A nanobody against human putative small nuclear ribonucleoprotein G-like protein 15

The starting design was a 121-residue nanobody that laid its third hypervariable loop, CDR3, along a strand of the target, human putative small nuclear ribonucleoprotein G-like protein 15. All structures and binding effects were computed, not measured.

Target sequence: MSKAHPPELKKFTDKKFSLKLNGGRHVQGILRGFDPFMNLVIDECVEMATSGQQKNIGMVEIRGNSIIMLEALERV

Starting nanobody: QVQLQESGGGLVQPGGSLRLSCAASGFTSNNTPMSWVRQAPGEGREWVSVISWDGGTPYYVDSVKGRFTIARDNVKNTLYLLMDSLKSDDTAVYYCAKGDGLDEDYFLLYWGQGTQVTVSS

Predicted structure:
């Protein structure tokens, strides 16, 4: 398994991310930590509903298997 | 309501050992990860170690590998961090964190108040 890259993700700690999850769910928040399986700890997490409404979730650990795409919204 | 209470911090000399404990209560799910997270003065939070319920290998940040051991007692609902060979760089407030909730894609993450560990000669 060659796609887990903890050192590269470590450089983005404390940066804002946008995440696309299974089932078309979108969340944004601040990366605080991760494990080797890409489970991500996201702070100030907000779920972006398709209606345009935002739901404040707080601090969460996103299951790595649920992440379809992630994008840093800030430079390292 | 999830409650986490850390204990076992203190002042210790370099090379010394400490065992941190975190009592957890009020959660709805046992099958969520627990973590030790530390924050040194003027620095961000660093995930030190993570242990899952499902028997996976614990995660350790590189700076503590071989020196720290995370353990979880599901009967007492208590998380431990055994810290050996402590260094001044390990000085920080150590927080316990636990996920809870039933969402299929994420856990809500809860924190304790922290316990201070100071490594100084």
């Amino acid at each position: 398994m060659s796609k887990a890259h903890p050192p590269e993700l470590k450089k983005f700690t404390d940066k804002k991310f946008s995440l696309k999850l299974n089932g078309g769910r979108h969340v944004q928040g601040i990366l605080r930590g991760f494990d080797p399986f890409m489970n991500l700890v996201i702070d100030e997490c907000v779920e972006m509903a398709t209606s345009g409404q935002q739901k404040n979730i707080g601090m969460v650990e996103i299951r790595g298997n649920s992440i379809i795409m992630l994008e840093a919204l800030e430079r390292v | 309501q999830v409650q986490l209470q850390e204990s076992g911090g203190g002042l210790v000399q370099p090379g010394g050992s400490l065992r941190l404990s975190c009592a957890a209560s009020g959660f709805t799910s046992n099958n969520t990860p627990m973590s030790w997270v530390r924050q040194a003065p003027g620095e961000g939070r660093e995930w030190v170690s993570v242990i899952s319920w499902d028997g996976g290998t614990p995660y350790y940040v590189d700076s503590v590998k071989g020196r720290f051991t995370i353990a979880r007692d599901n009967v007492k609902n208590t998380l431990y961090l055994l810290m050996d060979s402590l260094k001044s760089d390990d000085t920080a407030v150590y927080y316990c964190a636990k996920g809870d909730g039933l969402d299929e894609d994420y856990f809500l993450l809860y924190w304790g108040q922290g316990t201070q560990v100071t490594v100084s000669s």

Numbering is sequential along each chain and follows no antibody scheme. Binder Asp105, Phe107 and Leu109 paired backbone to backbone with target Arg63, Glu61 and Met59, respectively. Binder Asp103 and Asp105 formed salt bridges with target Arg25, while binder Tyr106 covered target Ile57, Val60 and Ile62. Outside CDR3, Trp47 rested on target Gly33 and Val41, Tyr59 on target Pro36, and Trp111 on target Met59. Each trial was made from, and compared with, the best design so far, called the parent sequence.

Trial 1 assessed p.Asp105Leu+p.Phe107Glu, and the variant was predicted to bind far less strongly than the parent sequence. Asp105 had bonded to target Arg25 and Ser66, and Phe107 had lain against target Glu61 and Arg63. The variant could not be placed reliably. Leucine cannot form a salt bridge, and glutamate may have been repelled by target Glu61, but neither effect was isolated.

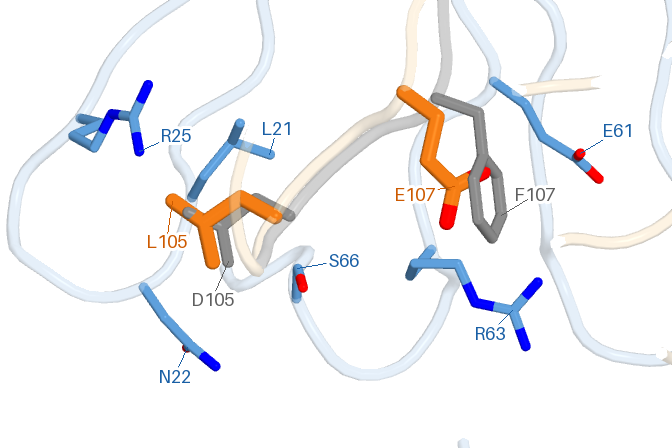
The p.Asp105Leu+p.Phe107Glu sites, with old side chains in gray, new ones in orange, and target residues including Arg25, Glu61, Arg63 and Ser66 in blue. Here and below, any dashes link polar atoms that lie close in one sampled model; only those that persist from model to model count as bonds in the text.

Trial 2 considered p.Pro33Ala+p.Leu108Phe, which greatly worsened predicted binding. Pro33 in CDR1 had only grazed target Glu61, and Leu108 in CDR3 had brushed target Ile57, Met59 and Val60. No dependable binding mode emerged, and such light contacts did not explain so large a loss.

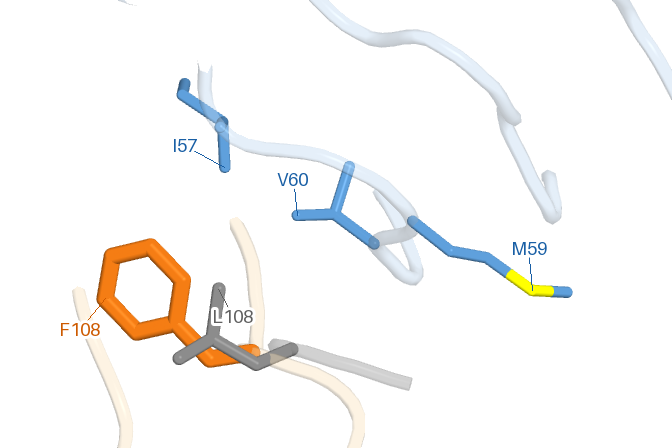
The p.Leu108Phe mutation beside target Ile57, Met59 and Val60.

When p.Leu108Trp was made alone in trial 3, predicted binding went down. The leucine had sat loosely by target Ile57, Met59 and Val60, and with tryptophan the binder's placement became uncertain. A bulky ring may have been hard to accommodate in this parent sequence.

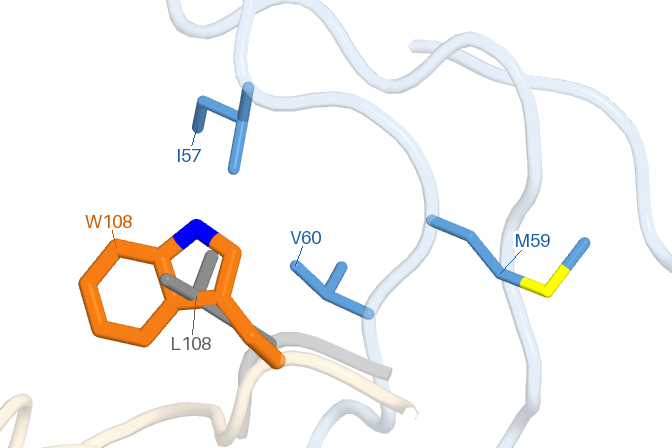
The p.Leu108Trp mutation beside target Ile57, Met59 and Val60.

Trial 4 examined p.Pro33Tyr+p.Tyr106Val, which seemed neutral for modelled binding. Tyr33 hydrogen-bonded to target Asn39 and leaned on Glu61, while the smaller Val106 kept target Val60 and Ile62 but lost Ile57. Binder Asn31 and Trp53 reached target Arg63 as binder Glu104 released it, and binder Thr57 met target Lys3. Gains and losses may have cancelled, and neither mutation was kept.

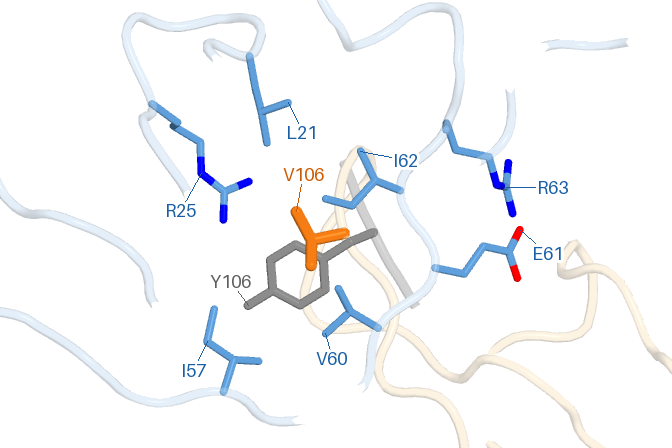
The p.Tyr106Val mutation among target residues including Ile57, Val60 and Ile62.

After p.Asp105Tyr+p.Tyr106Leu in trial 5, the binder was expected to bind more loosely. Its new contacts could not be established. As in trial 1, the carboxylate that had engaged target Arg25 and Ser66 was gone. This seemed a likelier cause than losing the ring over target Ile57, Val60 and Ile62, since valine had been tolerated at binder position 106.

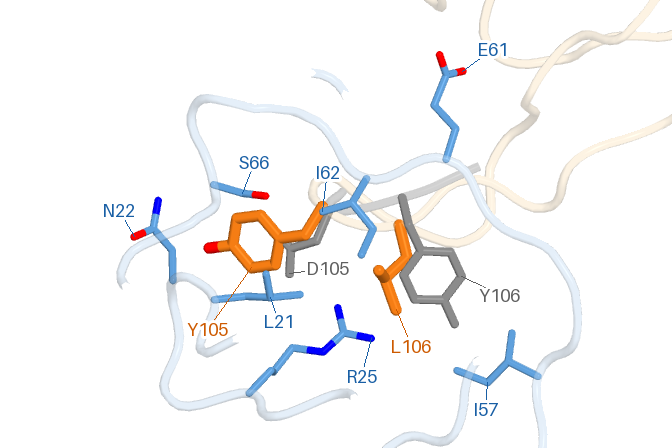
The p.Asp105Tyr+p.Tyr106Leu sites near target Arg25, Ile57, Ile62 and Ser66.

The trial 6 variant carried p.Glu104Pro+p.Phe107Asp, and its computed affinity decreased sharply. Glu104 had bonded to target Arg63 through the backbone, and the Phe107 ring had covered target Glu61 and Arg63. No trustworthy complex was obtained. Proline could have strained the loop, although an acid near target Glu61 was a feature shared with trial 1.

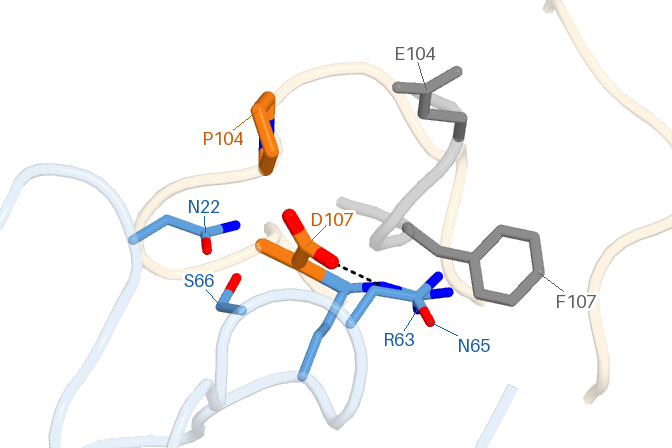
The p.Glu104Pro+p.Phe107Asp sites near target Asn22, Arg63, Asn65 and Ser66, with the old binder laid onto the new pose.

Trial 7 assessed p.Gly99Arg, and the variant was predicted to bind more strongly. Gly99 in CDR3 had made no lasting contact, whereas arginine formed salt bridges with target Asp35 and Glu61. Its long, positive side chain appeared well suited to spanning these acids. Binder Trp47 also gained contact with target Pro36, and binder Tyr59 with target Phe37. This variant became the parent sequence.

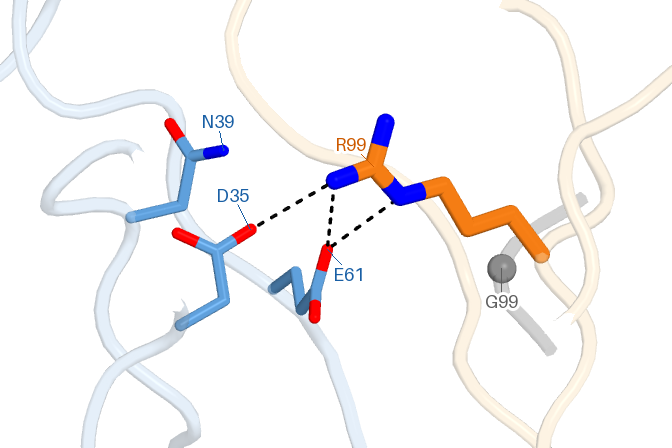
The p.Gly99Arg mutation with target Asp35, Asn39 and Glu61.

Trial 8 considered p.Leu102Ser+p.Leu108Trp, which improved predicted binding. Leu102 in CDR3 had lacked a steady partner, and serine only skimmed target Arg63. Trp108 replaced glancing contacts with firm ones to target Ile57 and Val60, and hydrogen-bonded to the Ile57 backbone. The same tryptophan had been unfavorable in trial 3, so its fit may have depended on binder Arg99 or Ser102. Both mutations were carried forward.

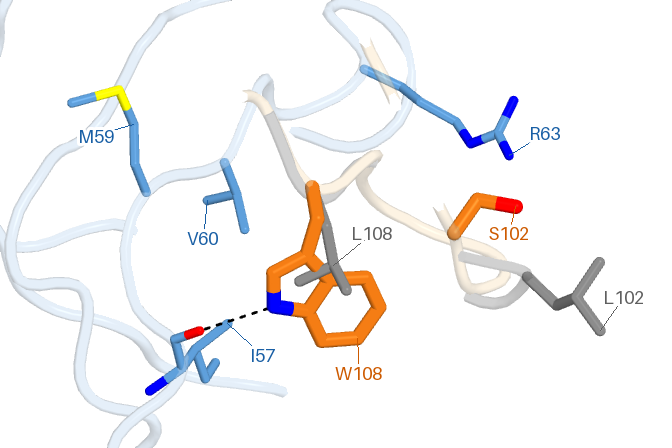
The p.Leu102Ser+p.Leu108Trp sites with target Ile57, Met59, Val60 and Arg63.

When p.Asn31Arg+p.Pro58Leu was made in trial 9, predicted binding stayed about level. Position 31 in CDR1 remained unengaged, and Leu58 in CDR2 brushed target Phe37, which proline had not. Hydrogen bonds appeared from binder Glu104 to target Ser66 and from binder Tyr106 to target Arg25, and binder Arg45 no longer lay near the like-charged target Arg32. These apparent gains brought no clear benefit, and the parent sequence stood.

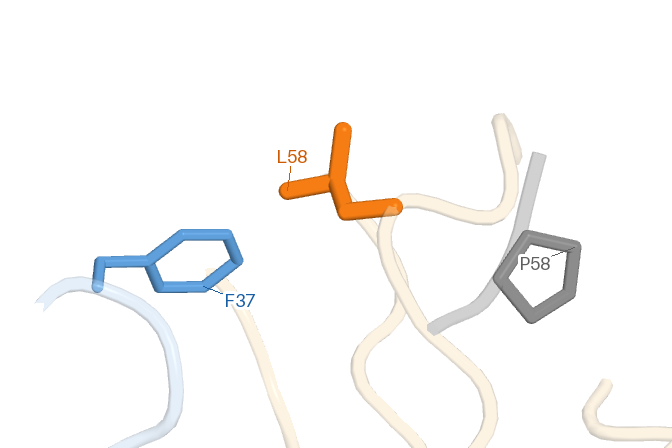
The p.Pro58Leu mutation beside target Phe37.

Trial 10 examined p.Asn30Ser+p.Pro58Leu, which also seemed neutral in the model. Neither residue at CDR1 position 30 engaged the target, and Leu58 again grazed target Phe37. Binder Arg45 once more separated from target Arg32, but binder Leu109 lost its packing against target Met59. The pair was not kept.

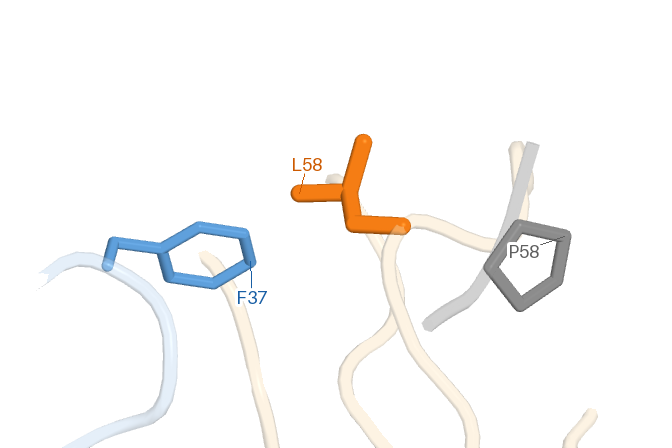
The p.Pro58Leu mutation beside target Phe37, with the old binder superposed on the new pose.

After p.Trp53Pro+p.Pro58Leu in trial 11, the binder was expected to bind slightly more tightly. Position 53 in CDR2 made no persistent contact before or after. The light touch of Leu58 on target Phe37 and the separation of the like-charged arginines had also occurred in trials 9 and 10, so contacts did not explain the gain. Pro53 may have acted through loop shape. Both mutations entered the parent sequence.

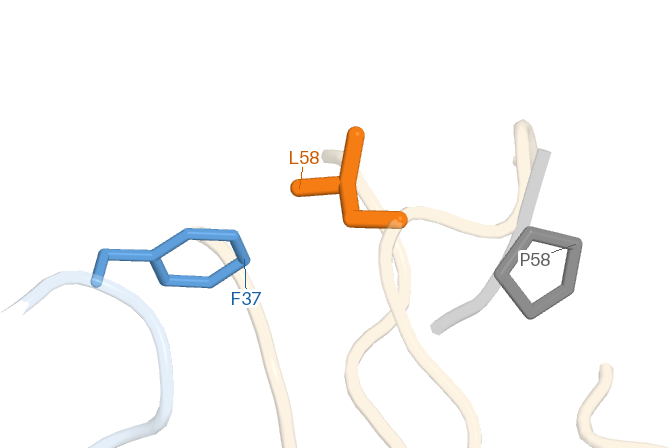
Target Phe37 and the p.Pro58Leu mutation.

The trial 12 variant carried p.Val50Tyr+p.Phe107Tyr, and its computed affinity roughly matched that of the parent sequence. Tyr50 in CDR2 met target Phe37 as valine had. Tyr107 kept the backbone pairing, adding packing against target Glu61 and a hydrogen bond to target Arg63. Binder Trp111 reached target Arg32, but binder Trp108 and Leu109 lost packing with target Ile57 and Met59, respectively, perhaps offsetting the gains. The variant was set aside.

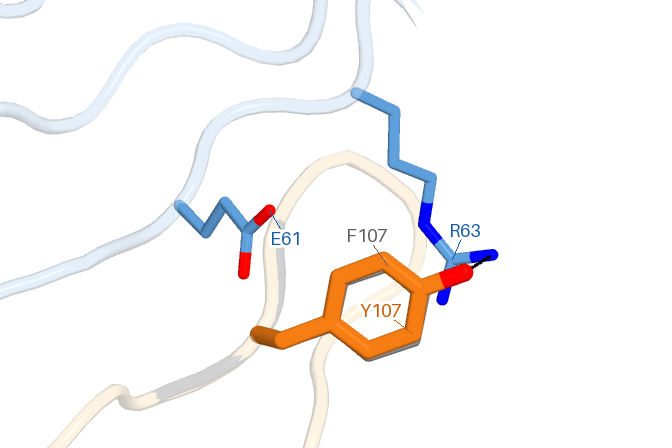
The p.Phe107Tyr mutation with target Glu61 and Arg63.

Trial 13 assessed p.Tyr106Trp+p.Phe107Ser, and the variant was predicted to bind about as strongly as the parent sequence. Trp106 kept the tyrosine's partners and extended to target Leu21, Arg25 and Val27. Ser107 preserved the backbone bond to target Glu61 but no longer covered target Arg63. Binder Arg99 also lost its salt bridge to target Asp35, and binder Leu109 its packing with target Met59. The broader ring may have compensated for these losses, and the parent sequence was retained.

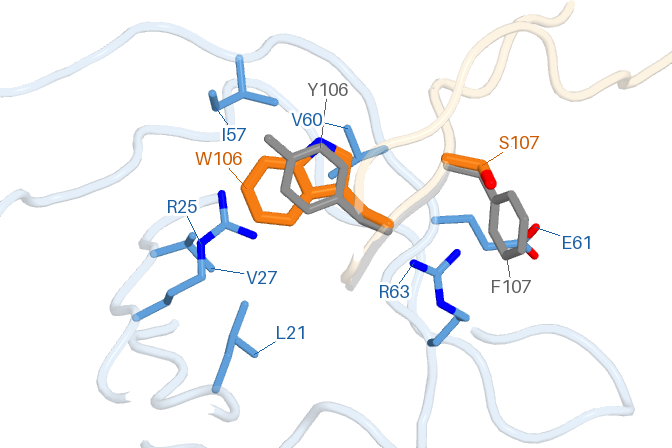
The p.Tyr106Trp+p.Phe107Ser sites among target residues including Leu21, Arg25, Val27, Glu61 and Arg63.

Trial 14 considered p.Glu104Pro+p.Trp108Leu, which left predicted binding essentially unchanged. Pro104 kept the backbone bond to target Arg63, suggesting that Asp107 had been the greater problem in trial 6. Leu108 returned to faint contacts and gave up the hydrogen bond to target Ile57, while binder Leu109 gained target Val60 and binder Trp47 changed partners. Tryptophan at 108 thus appeared dispensable in this setting, although the variant was not adopted.

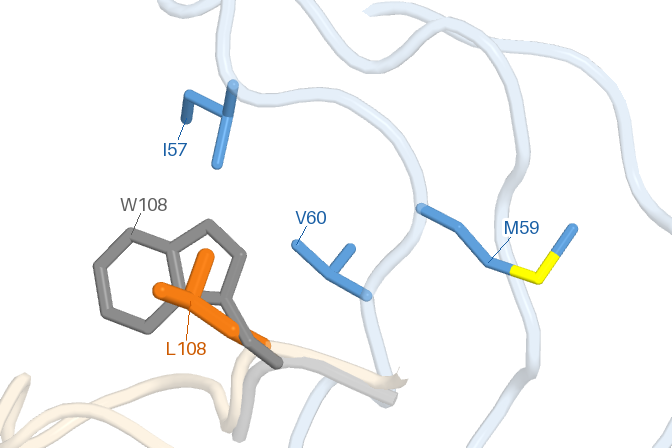
The p.Trp108Leu mutation beside target Ile57, Met59 and Val60.

When p.Asp103Trp+p.Glu104Asp was made in trial 15, predicted binding fell steeply. Asp103 had formed a salt bridge with target Arg25 and a backbone hydrogen bond to target Arg63. Tryptophan lost both and instead lay against target Arg25 and Glu47. Asp104 kept its own backbone bond and acquired a salt bridge to target Arg25, which apparently could not substitute. The position of the charge probably mattered, though the mutations were not tested separately.

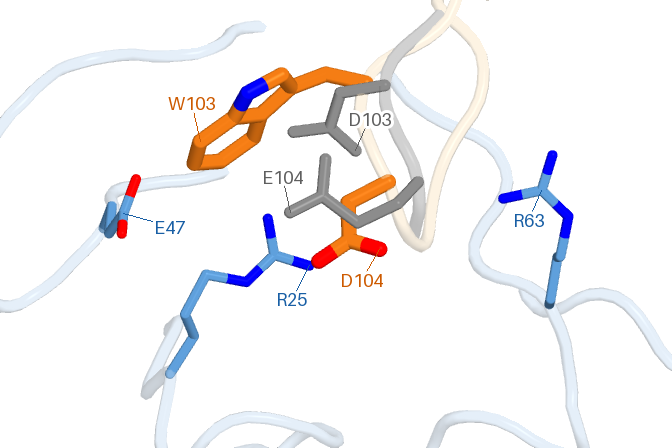
The p.Asp103Trp+p.Glu104Asp sites with target Arg25, Glu47 and Arg63.

The best design overall came from trial 11 and carried p.Trp53Pro+p.Pro58Leu+p.Gly99Arg+p.Leu102Ser+p.Leu108Trp. It was predicted to bind far better than the start, with moderate confidence in its modelled interface.

Final sequence: QVQLQESGGGLVQPGGSLRLSCAASGFTSNNTPMSWVRQAPGEGREWVSVISPDGGTLYYVDSVKGRFTIARDNVKNTLYLLMDSLKSDDTAVYYCAKRDGSDEDYFWLYWGQGTQVTVSS

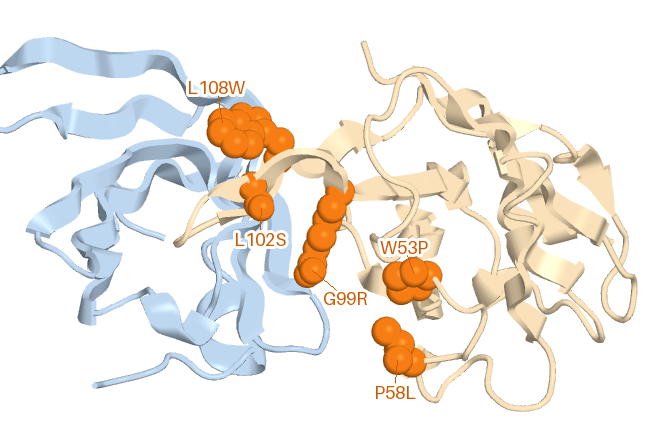
The whole final complex, with the target in pale blue, the binder in pale orange, and side chains that differ from the start as orange spheres.

The predictions favored a CDR3 that paired its backbone with target Met59, Glu61 and Arg63 and matched the surrounding charges. That meant aspartates at binder positions 103 and 105 for target Arg25, and arginine at 99 for target Asp35 and Glu61, the only gain traced to a single mutation. Hydrophobic side chains at binder positions 106, 108 and 109 suited the target surface from Ile57 to Ile62, supported by binder Trp47, Val50, Tyr59 and Trp111 around target Pro36, Phe37 and Val41.

Within paired mutations, the models tolerated proline at binder position 104, valine or tryptophan at 106, and tyrosine or serine at 107, while an aromatic ring at 108 depended on its setting. They disfavored every variant that put an acid at 107 or exchanged Asp103 or Asp105 for a larger, uncharged side chain.